Researcher: How does an antibody grip a surface that mixes acidic side chains with exposed hydrophobic ones? Burying the hydrophobic parts can also strip water from nearby charges. That is the problem on this HIRAN domain-containing protein from Parafrankia.

Target sequence: MGRRWPTNAAGQTYGSLSDVDEAGDEPDLYLAQATNGRTGYLNRAECEAATGGTVSTLEEAAAWNRRLADLAAAGETISVPVYAEDGRTVVGRFEFANPAQGRVRPRPQRPPRSE

Starting antibody Fv: VH: QVQLQQSDAELVKPGASVKISCKASGYTFTSFAIHWAKQKPEQGLEWIGYIFPRYLMIKYNEKFKGKATLTADKSSSTAYMQLNSLTSEDSAVYFCKRDGRDHWGQGTTLTVSS VL: DIQMTQSPASLSVSVGETVTITCRASENIDNGLAWYQQKQGKSPQLLVYAASNLADGVPSRFSGSGSGTQYSLKINSLQSEDFGSYYCQHNFNFPFTFGGGTRLEIK

Here is the predicted structure of the unmutated complex.
């Protein structure tokens, strides 16, 4: 029997991943705890985008990998908003692991720029 | 037929690290979270955390932050839990479990012996 | 953290009897509760999810009930294969804590 999720005023479903019964039966908004300790919801589409799930071509993959390396080099995390049940009120942020972090190799040495 | 096959029992010395594996088969690995739990006879079951392979989304029980590190390898459909700075208190059976319709690994016994 | 208080800790009963195991949450968990059975030396197995839904393949003599902070697992007409340990777990908010367990023994 498929899961029936509660729905907010915007028509988005919300709930916990621990309640998913079958593959593809996820809600639009996932229960999460923000870095500030507040509980709320992640937007599924934003999670897809933030983790490279929308990448479909070799050119896009290369740009994506470069973005991850740039974030890691800058000491920045991959993060998305955490929302209230309404799907729009931001209550905090959620950080994803960056696979480039801790594995970023220095770029191959080329002659230093005119510096 | 969903299966979660865990790595073999480990006997290790205090201060070492161990990495327990949980190889999934019979379903789409990226569609379900993998939870980890610890069981000691005196203390029952404790939830360690989960990893959702689709996004590498990880949540730890605060008691296990710094002790446990969860990872997943999509290409081999395997989840891992590394336990660091082992003490005798870490001696237990450790289980992985898939979300959705309940599927558990067989358990991995860890013995930390001085 | 939400504390899960499970009772009784152990129970000795005969085949054919009816047993009720309870789980009390320190806060409302809004039916976000599962029941597991564990035989000695084996992995836990899901019996009930979302407080009252029977997992696939679980005999109808098992049932879950409750709401808010108080939940029960009932086993009607106990069979010999029902002896073992039982655990509740909530999934309402992090961390997903377990109850302390109930050991169900013959006689």
């Amino acid at each position: 029997m498929g899961r029936r999720w509660p729905t907010n005023a915007a028509g988005q479903t919300y709930g916990s991943l621990s309640d998913v019964d079958e593959a593809g039966d996820e809600p639009d908004l996932y229960l999460a705890q923000a870095t500030n300790g507040r509980t709320g919801y992640l937007n599924r589409a934003e999670c897809e985008a933030a983790t490279g799930g929308t990448v479909s071509t070799l050119e896009e993959a290369a740009a994506w990998n470069r973005r991850l390396a740039d974030l890691a080099a800058a000491g920045e995390t991959i993060s998305v908003p955490v929302y209230a049940e309404d799907g729009r009120t931001v209550v905090g942020r959620f950080e994803f692991a960056n696979p480039a972090q801790g594995r970023v190799r220095p770029r191959p040495q080329r002659p230093p720029r005119s510096e | 037929q969903v299966q979660l096959q865990q790595s073999d029992a480990e006997l290790v010395k205090p201060g070492a690290s161990v990495k327990i594996s949980c190889k999934a088969s019979g379903y789409t690995f990226t569609s379900f979270a993998i939870h980890w739990a610890k069981q000691k006879p005196e203390q029952g079951l404790e939830w360690i955390g989960y990893i959702f392979p689709r996004y590498l989304m990880i949540k730890y029980n605060e008691k296990f932050k710094g002790k446990a590190t969860l990872t997943a390898d999509k290409s081999s459909s395997t989840a891992y839990m590394q336990l660091n700075s082992l003490t005798s208190e870490d001696s237990a059976v450790y289980f992985c479990k898939r979300d959705g319709r309940d599927h558990w690994g067989q358990g991995t016994t860890l013995t930390v012996s001085s | 953290d939400i504390q899960m208080t499970q009772s009784p800790a152990s129970l000795s009963v005969s085949v054919g009897e009816t047993v009720t195991i309870t789980c009390r949450a320190s806060e409302n968990i809004d039916n976000g509760l599962a029941w597991y059975q564990q035989k000695q030396g084996k992995s836990p197995q899901l019996l009930v999810y979302a407080a009252s839904n029977l997992a696939d393949g679980v005999p109808s003599r098992f049932s879950g009930s409750g709401s808010g902070t108080q939940y029960s697992l009932k086993i009607n007409s106990l069979q010999s294969e029902d002896f073992g340990s039982y655990y509740c777990q909530h999934n309402f908010n992090f961390p997903f804590t377990f109850g302390g367990g109930t050991r169900l023994e013959i006689k």

Modeller: The site includes an acidic loop from Asp19 to Glu26, Leu17 just before it, and strand and helix residues such as Tyr30, Leu31, Glu48 and Phe96. All structures and binding effects here are computed, and none is measured. Numbering runs sequentially along each chain. Antibody residues are marked heavy-chain or light-chain, and the partners they contact belong to the target.

Researcher: What does heavy-chain Arg54Glu do, in CDR-H2?

Modeller: Predicted affinity falls sharply against the starting design. The arginine forms a salt bridge with target Glu26, while the variant has no reliable pose. Placing a carboxylate beside an acidic patch probably turns attraction into repulsion.

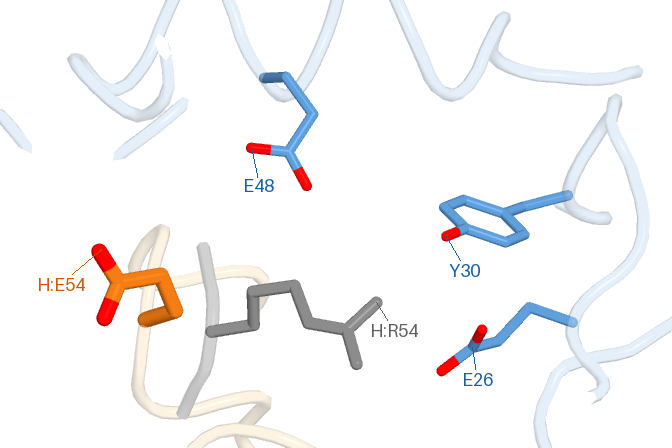
Heavy-chain Arg54Glu, overlaid on the earlier pose, near target Glu26, Tyr30 and Glu48, with the old side chain gray, the new one orange and target residues blue. The close-ups each come from a single predicted structure, whose polar contacts are dashed; the text goes by what most predictions agree on, which may be fewer bonds.

Researcher: And heavy-chain Tyr55Lys with light-chain Asn91Ser?

Modeller: The predicted effect is strongly negative. Heavy-chain Tyr55, in CDR-H2, lies against target Tyr30, Cys47, Glu48, Thr51 and Phe96 and hydrogen-bonds to Glu48. Light-chain Asn91, in CDR-L3, hydrogen-bonds to Ser18 and Asp19. Lysine lacks the ring and serine has less reach, but with no dependable pose, either could be responsible.

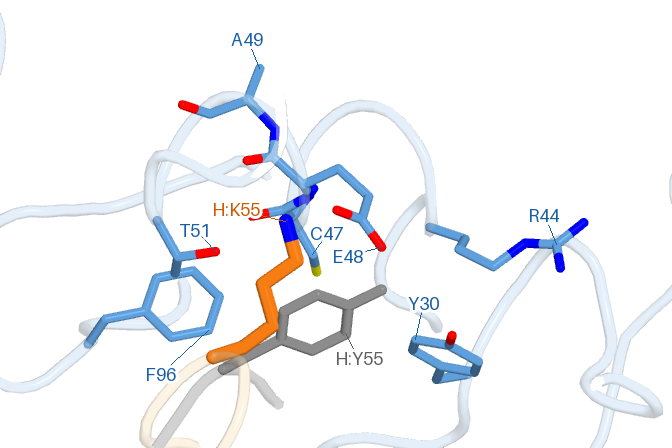
Heavy-chain Tyr55Lys, overlaid on the earlier pose, near target Tyr30, Glu48 and Phe96.

Researcher: How does heavy-chain Tyr55His/Arg101Ile compare?

Modeller: It scores below the starting design, and its placement is uncertain. Histidine offers a smaller, more polar ring to the pocket, while isoleucine removes a CDR-H3 charge that only grazes target Asp21. Their effects cannot be separated.

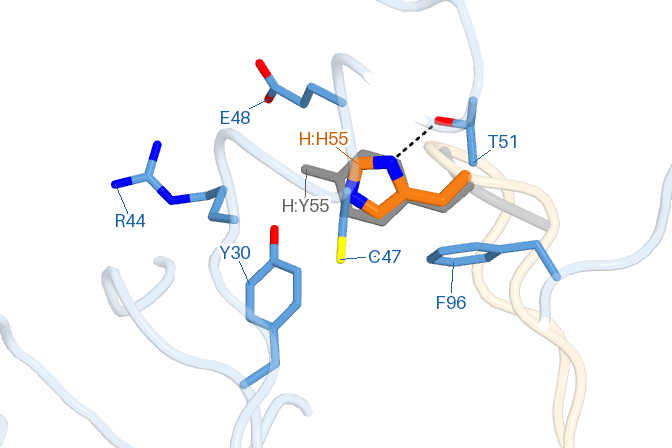
Heavy-chain Tyr55His near target Tyr30, Glu48 and Phe96.

Researcher: What about light-chain Asn91Asp?

Modeller: It is predicted to weaken binding greatly, leaving no trustworthy pose. The shape hardly changes, but an amide that can donate hydrogen bonds to target Ser18 and Asp19 becomes a carboxylate that cannot, and that probably repels Asp19.

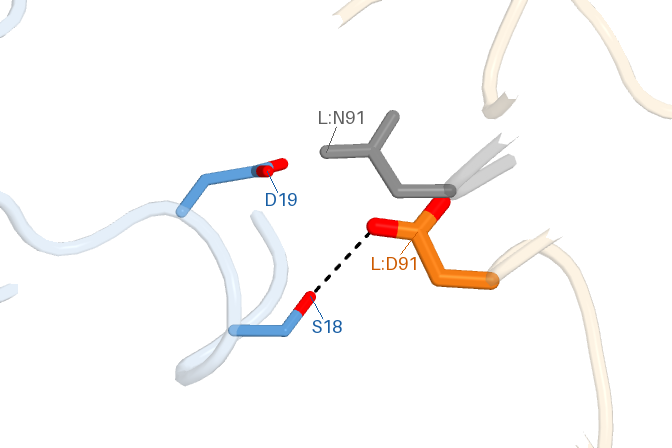
Light-chain Asn91Asp beside target Ser18 and Asp19.

Researcher: What happens with heavy-chain Tyr55Trp?

Modeller: Predicted affinity rises, and this becomes the best design so far. Tryptophan gives up the hydrogen bond to target Glu48, but keeps the tyrosine's packing partners and adds Arg44. The broader ring seems to repay the lost bond. Elsewhere, light-chain Phe94 gains contact with Gln33, and light-chain Phe96 leaves Ser18.

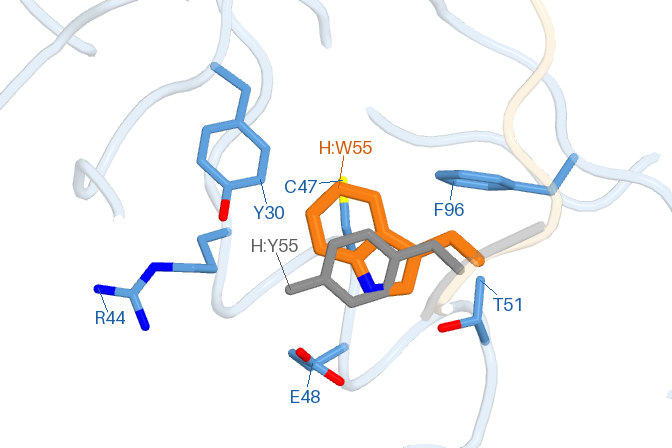
Heavy-chain Tyr55Trp among target Tyr30, Arg44, Cys47, Glu48, Thr51 and Phe96.

Researcher: With that carried forward, what does heavy-chain Tyr50Asp/Arg101Leu do?

Modeller: The pair is predicted to be severely damaging. In the best design so far, heavy-chain Tyr50 of CDR-H2 rests against target Leu17, and heavy-chain Arg101 forms a salt bridge with Asp21. The variant's pose is unresolved, but a charge beside leucine and a leucine beside a charge could each be costly.

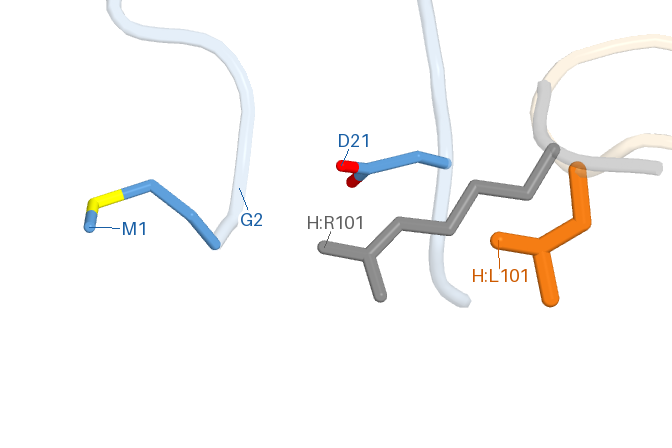
Heavy-chain Arg101Leu near target Met1, Gly2 and Asp21.

Researcher: And light-chain Asn93Lys, in CDR-L3?

Modeller: It scores far below the best design so far. The asparagine touches and hydrogen-bonds to target Thr39. Lysine may not reproduce that short polar contact in this setting, though no reliable pose is available to show it.

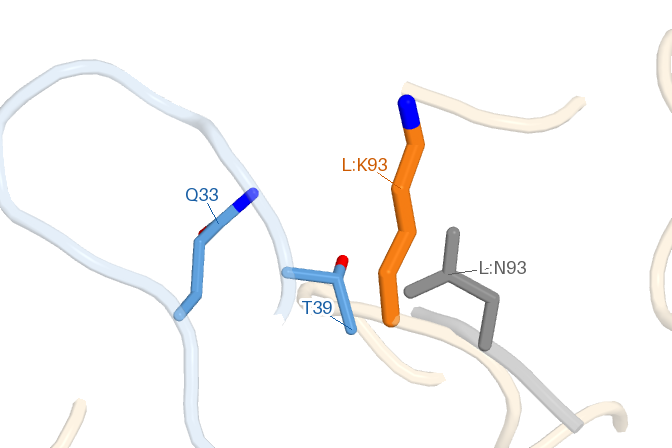
Light-chain Asn93Lys near target Gln33 and Thr39.

Researcher: How does light-chain Tyr49Leu/Phe96Tyr fare?

Modeller: The predicted effect is negative, with an uncertain pose. Light-chain Tyr49 is a framework residue without lasting target contact, whereas light-chain Phe96, in CDR-L3, leans on Leu31. An added hydroxyl might suit that hydrophobic contact poorly, or the framework substitution might act indirectly.

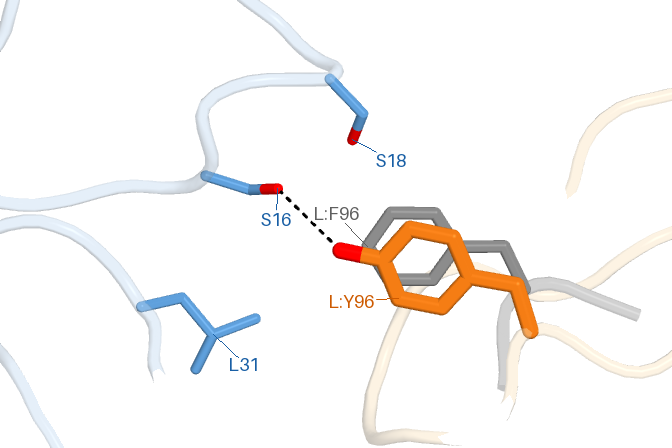
Light-chain Phe96Tyr near target Ser16, Ser18 and Leu31.

Researcher: What about heavy-chain Tyr50Leu?

Modeller: Predicted affinity falls steeply, and the antibody has no dependable placement. Leucine is hydrophobic, yet apparently cannot replace the tyrosine against target Leu17. Together with the earlier aspartate variant, this suggests that the ring's size or shape matters.

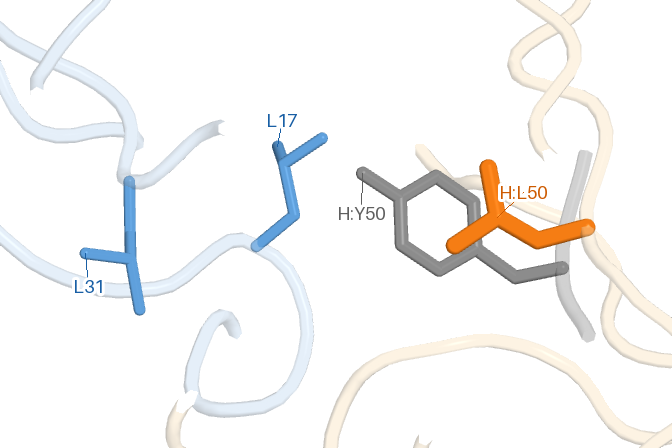
Heavy-chain Tyr50Leu near target Leu17 and Leu31.

Researcher: And heavy-chain Arg101Asn with light-chain Phe94Tyr?

Modeller: Together they are predicted to weaken binding greatly. Asparagine cannot keep the arginine's salt bridge to target Asp21. Tyrosine adds a hydroxyl to a CDR-L3 ring lying along Leu31, Ala32 and Gln33. The lost charge is a plausible cause, but it is not isolated and the pose is unreliable.

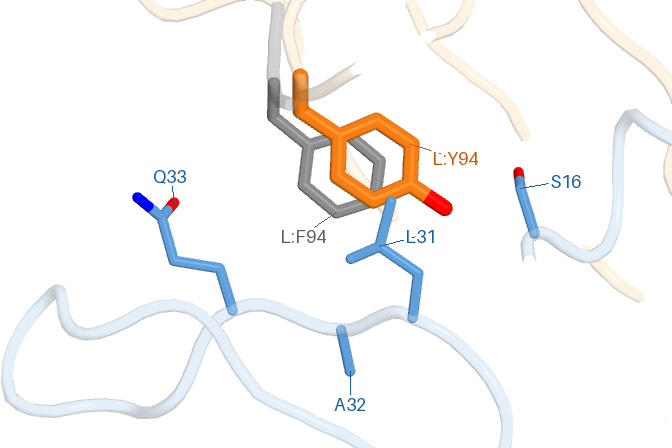
Light-chain Phe94Tyr near target Leu31, Ala32 and Gln33.

Researcher: What follows from heavy-chain Arg54Lys with light-chain Asn91Thr?

Modeller: This variant scores below the best design so far. Heavy-chain Arg54 pairs with target Glu48 in that design, and lysine keeps the charge but loses the broad guanidinium group. Threonine may be too short to bond with both Ser18 and Asp19. No settled pose distinguishes these explanations.

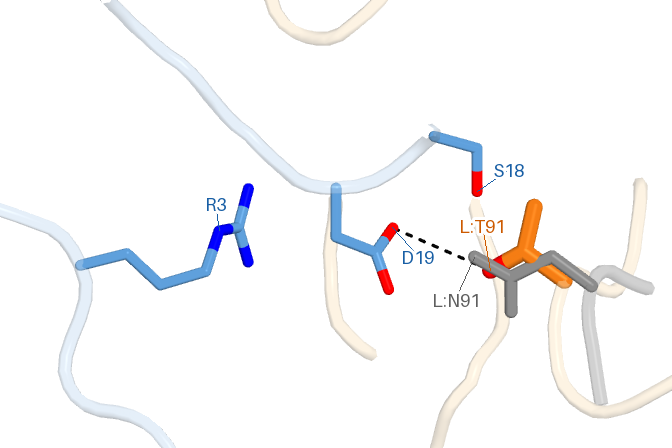
Light-chain Asn91Thr near target Arg3, Ser18 and Asp19.

Researcher: What does heavy-chain Ala33Leu/Asp99Tyr do?

Modeller: It is predicted to be tolerated, with essentially no change, and is not carried forward. In CDR-H1, the alanine only brushes target Leu17, while leucine presses against Leu17 and Ser18. In CDR-H3, tyrosine still touches Ser18 but loses the aspartate's Leu17 contact and hydrogen bond to the Ser18 backbone. Light-chain Asn91 also loses its bond to Ser18. Added packing may offset lost hydrogen bonds.

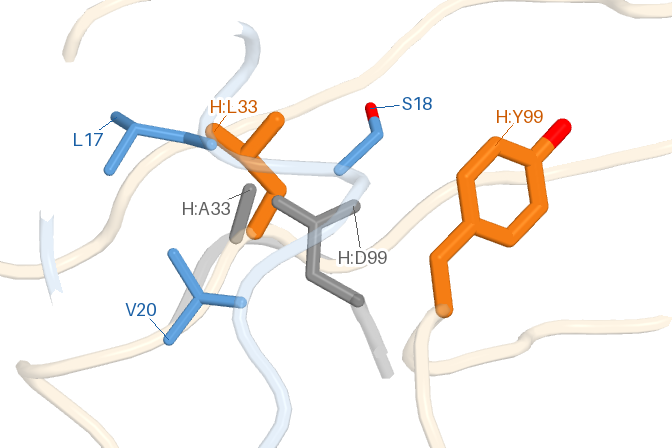
Heavy-chain Ala33Leu/Asp99Tyr near target Leu17, Ser18 and Val20.

Researcher: And heavy-chain Phe52Tyr/Lys59Thr, both in CDR-H2?

Modeller: Predicted affinity rises greatly, making this the best design so far. Tyrosine keeps the ring against target Leu17 and adds a hydrogen bond to Glu26. Threonine gives up the lysine's packing and hydrogen bond with Gln33, only skimming Gln33 and Phe94. Heavy-chain Asp99 loses its Leu17 contact, and heavy-chain Arg101 its bridge to Asp21. The new hydroxyl is an appealing explanation, but neither substitution appears alone.

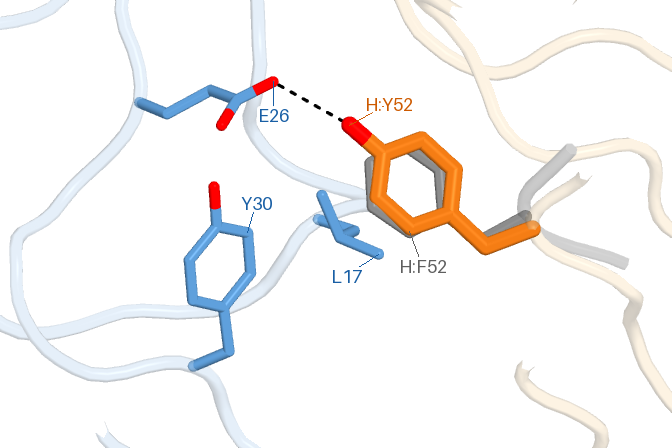
Heavy-chain Phe52Tyr near target Leu17, Glu26 and Tyr30.

Researcher: Keeping both, what happens with heavy-chain Gly100Leu, in CDR-H3?

Modeller: The predicted effect is strongly negative. Glycine makes a backbone-to-backbone hydrogen bond with target Val20, whereas leucine loses it and sits against Ser18. A bulky side chain probably prevents the two loops from approaching as closely.

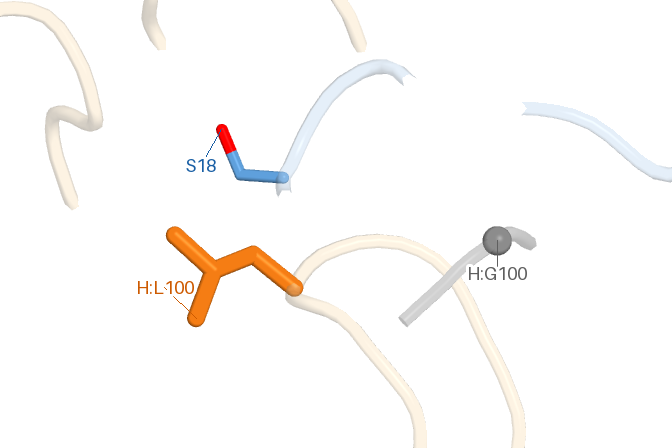
Heavy-chain Gly100Leu beside target Ser18, with the old binder overlaid on the new pose.

Researcher: How does heavy-chain Arg54Glu fare in this background?

Modeller: It is predicted to weaken binding. Here the arginine bridges both target Glu26 and Glu48, and glutamate keeps no persistent contact. Heavy-chain Phe32 gains contact with Ala23, but that apparently cannot make up for reversing the charge.

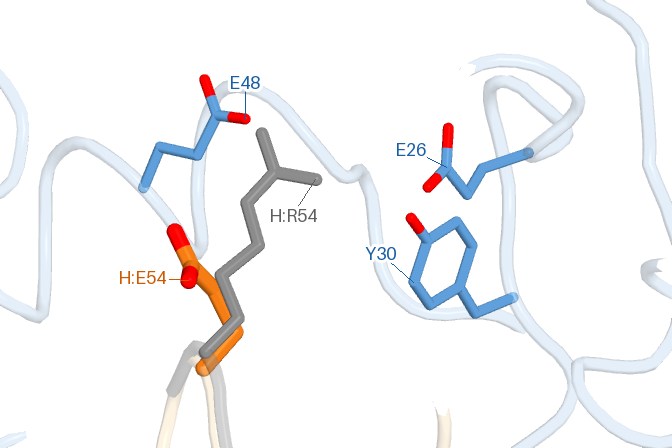
Heavy-chain Arg54Glu near target Glu26, Tyr30 and Glu48.

Researcher: What about light-chain Asn93Lys/Phe94Tyr?

Modeller: The pair is predicted to be advantageous and joins the best design so far. Lysine only grazes target Leu31 and Thr39, where asparagine rested against Thr39, and tyrosine keeps the ring's contacts with Leu31 and Ala32. Heavy-chain Arg101 regains its bridge to Asp21 and heavy-chain Phe32 meets Ala23, while heavy-chain Arg54 loses Glu26. The local contacts do not explain the gain. Both substitutions appeared in lower-scoring variants earlier, so their effects seem to depend on the surrounding sequence.

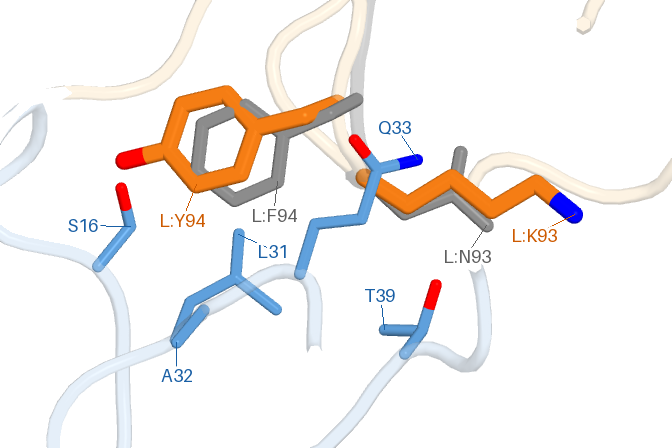
Light-chain Asn93Lys/Phe94Tyr near target Leu31, Ala32, Gln33 and Thr39.

Researcher: And heavy-chain Phe32Ile/Gly100Ala on top of that?

Modeller: Predicted affinity falls. The CDR-H1 phenylalanine spans target Val20, Asp21, Glu22 and Ala23, while isoleucine reaches only Glu22. Alanine touches Asp21, where glycine now just brushes Ser18 and Val20. Heavy-chain Arg54, Trp55 and Met57 gain interactions with Glu26, Glu48 and Leu17, respectively. Lost loop coverage may outweigh these, though the added methyl could also contribute.

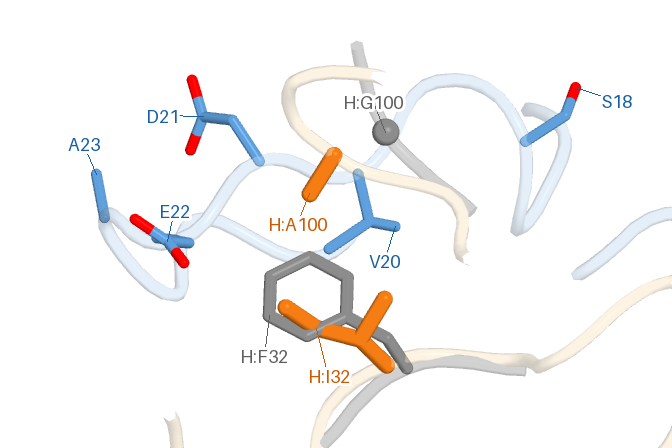
Heavy-chain Phe32Ile/Gly100Ala near target Ser18 and Val20 through Ala23.

Researcher: What does heavy-chain Tyr52Asp/Trp55Phe do?

Modeller: It scores far below the best design so far. Aspartate hardly reaches target Leu17, which the tyrosine covers, and phenylalanine loses the tryptophan's contact with Arg44. Heavy-chain Arg54 shifts from Glu48 to Glu26 and hydrogen-bonds to Tyr30, while heavy-chain Phe32 leaves Ala23. Reduced aromatic surface and a new charge near the acidic patch may both count.

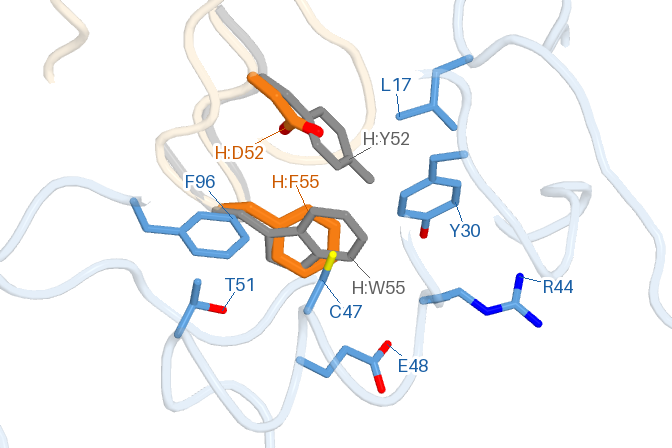
Heavy-chain Tyr52Asp/Trp55Phe near target Leu17, Tyr30, Arg44 and Glu48.

Researcher: Which design comes out best overall?

Modeller: The one carrying heavy-chain Phe52Tyr/Tyr55Trp/Lys59Thr and light-chain Asn93Lys/Phe94Tyr. Its predicted affinity is far above the starting design's, and its interface is modelled with confidence.

Final sequence: VH: QVQLQQSDAELVKPGASVKISCKASGYTFTSFAIHWAKQKPEQGLEWIGYIYPRWLMITYNEKFKGKATLTADKSSSTAYMQLNSLTSEDSAVYFCKRDGRDHWGQGTTLTVSS VL: DIQMTQSPASLSVSVGETVTITCRASENIDNGLAWYQQKQGKSPQLLVYAASNLADGVPSRFSGSGSGTQYSLKINSLQSEDFGSYYCQHNFKYPFTFGGGTRLEIK

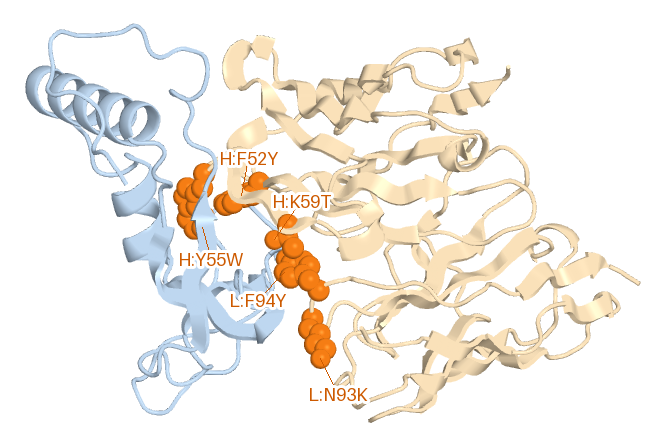
The final complex, with the target pale blue, the binder pale orange and side chains that differ from the start as orange spheres.

Researcher: What does this target want from a binder?

Modeller: The predictions favor broad aromatic surfaces with well-placed positive charges. Heavy-chain Trp55 fills the pocket around target Tyr30, Arg44 and Phe96, with heavy-chain Met57 against target Phe94 and Phe96. Heavy-chain Phe32 covers the acidic loop, and rings at heavy-chain 50 and 52 suit the Leu17 region, although the Tyr52 hydrogen bond to Glu26 does not persist in the final model. Light-chain Tyr94 and Phe96 cover Leu31.

Among the polar positions, they favor heavy-chain Arg54 facing Glu48 or Glu26, heavy-chain Arg101 near Asp21, and the light-chain Asn91 amide bonding to Ser18 and Asp19. Heavy-chain 100 fares best as glycine. They disfavor carboxylates at heavy-chain 54 or light-chain 91, bulk at heavy-chain 100, and smaller replacements for the interface rings, though much of that last evidence comes from paired substitutions.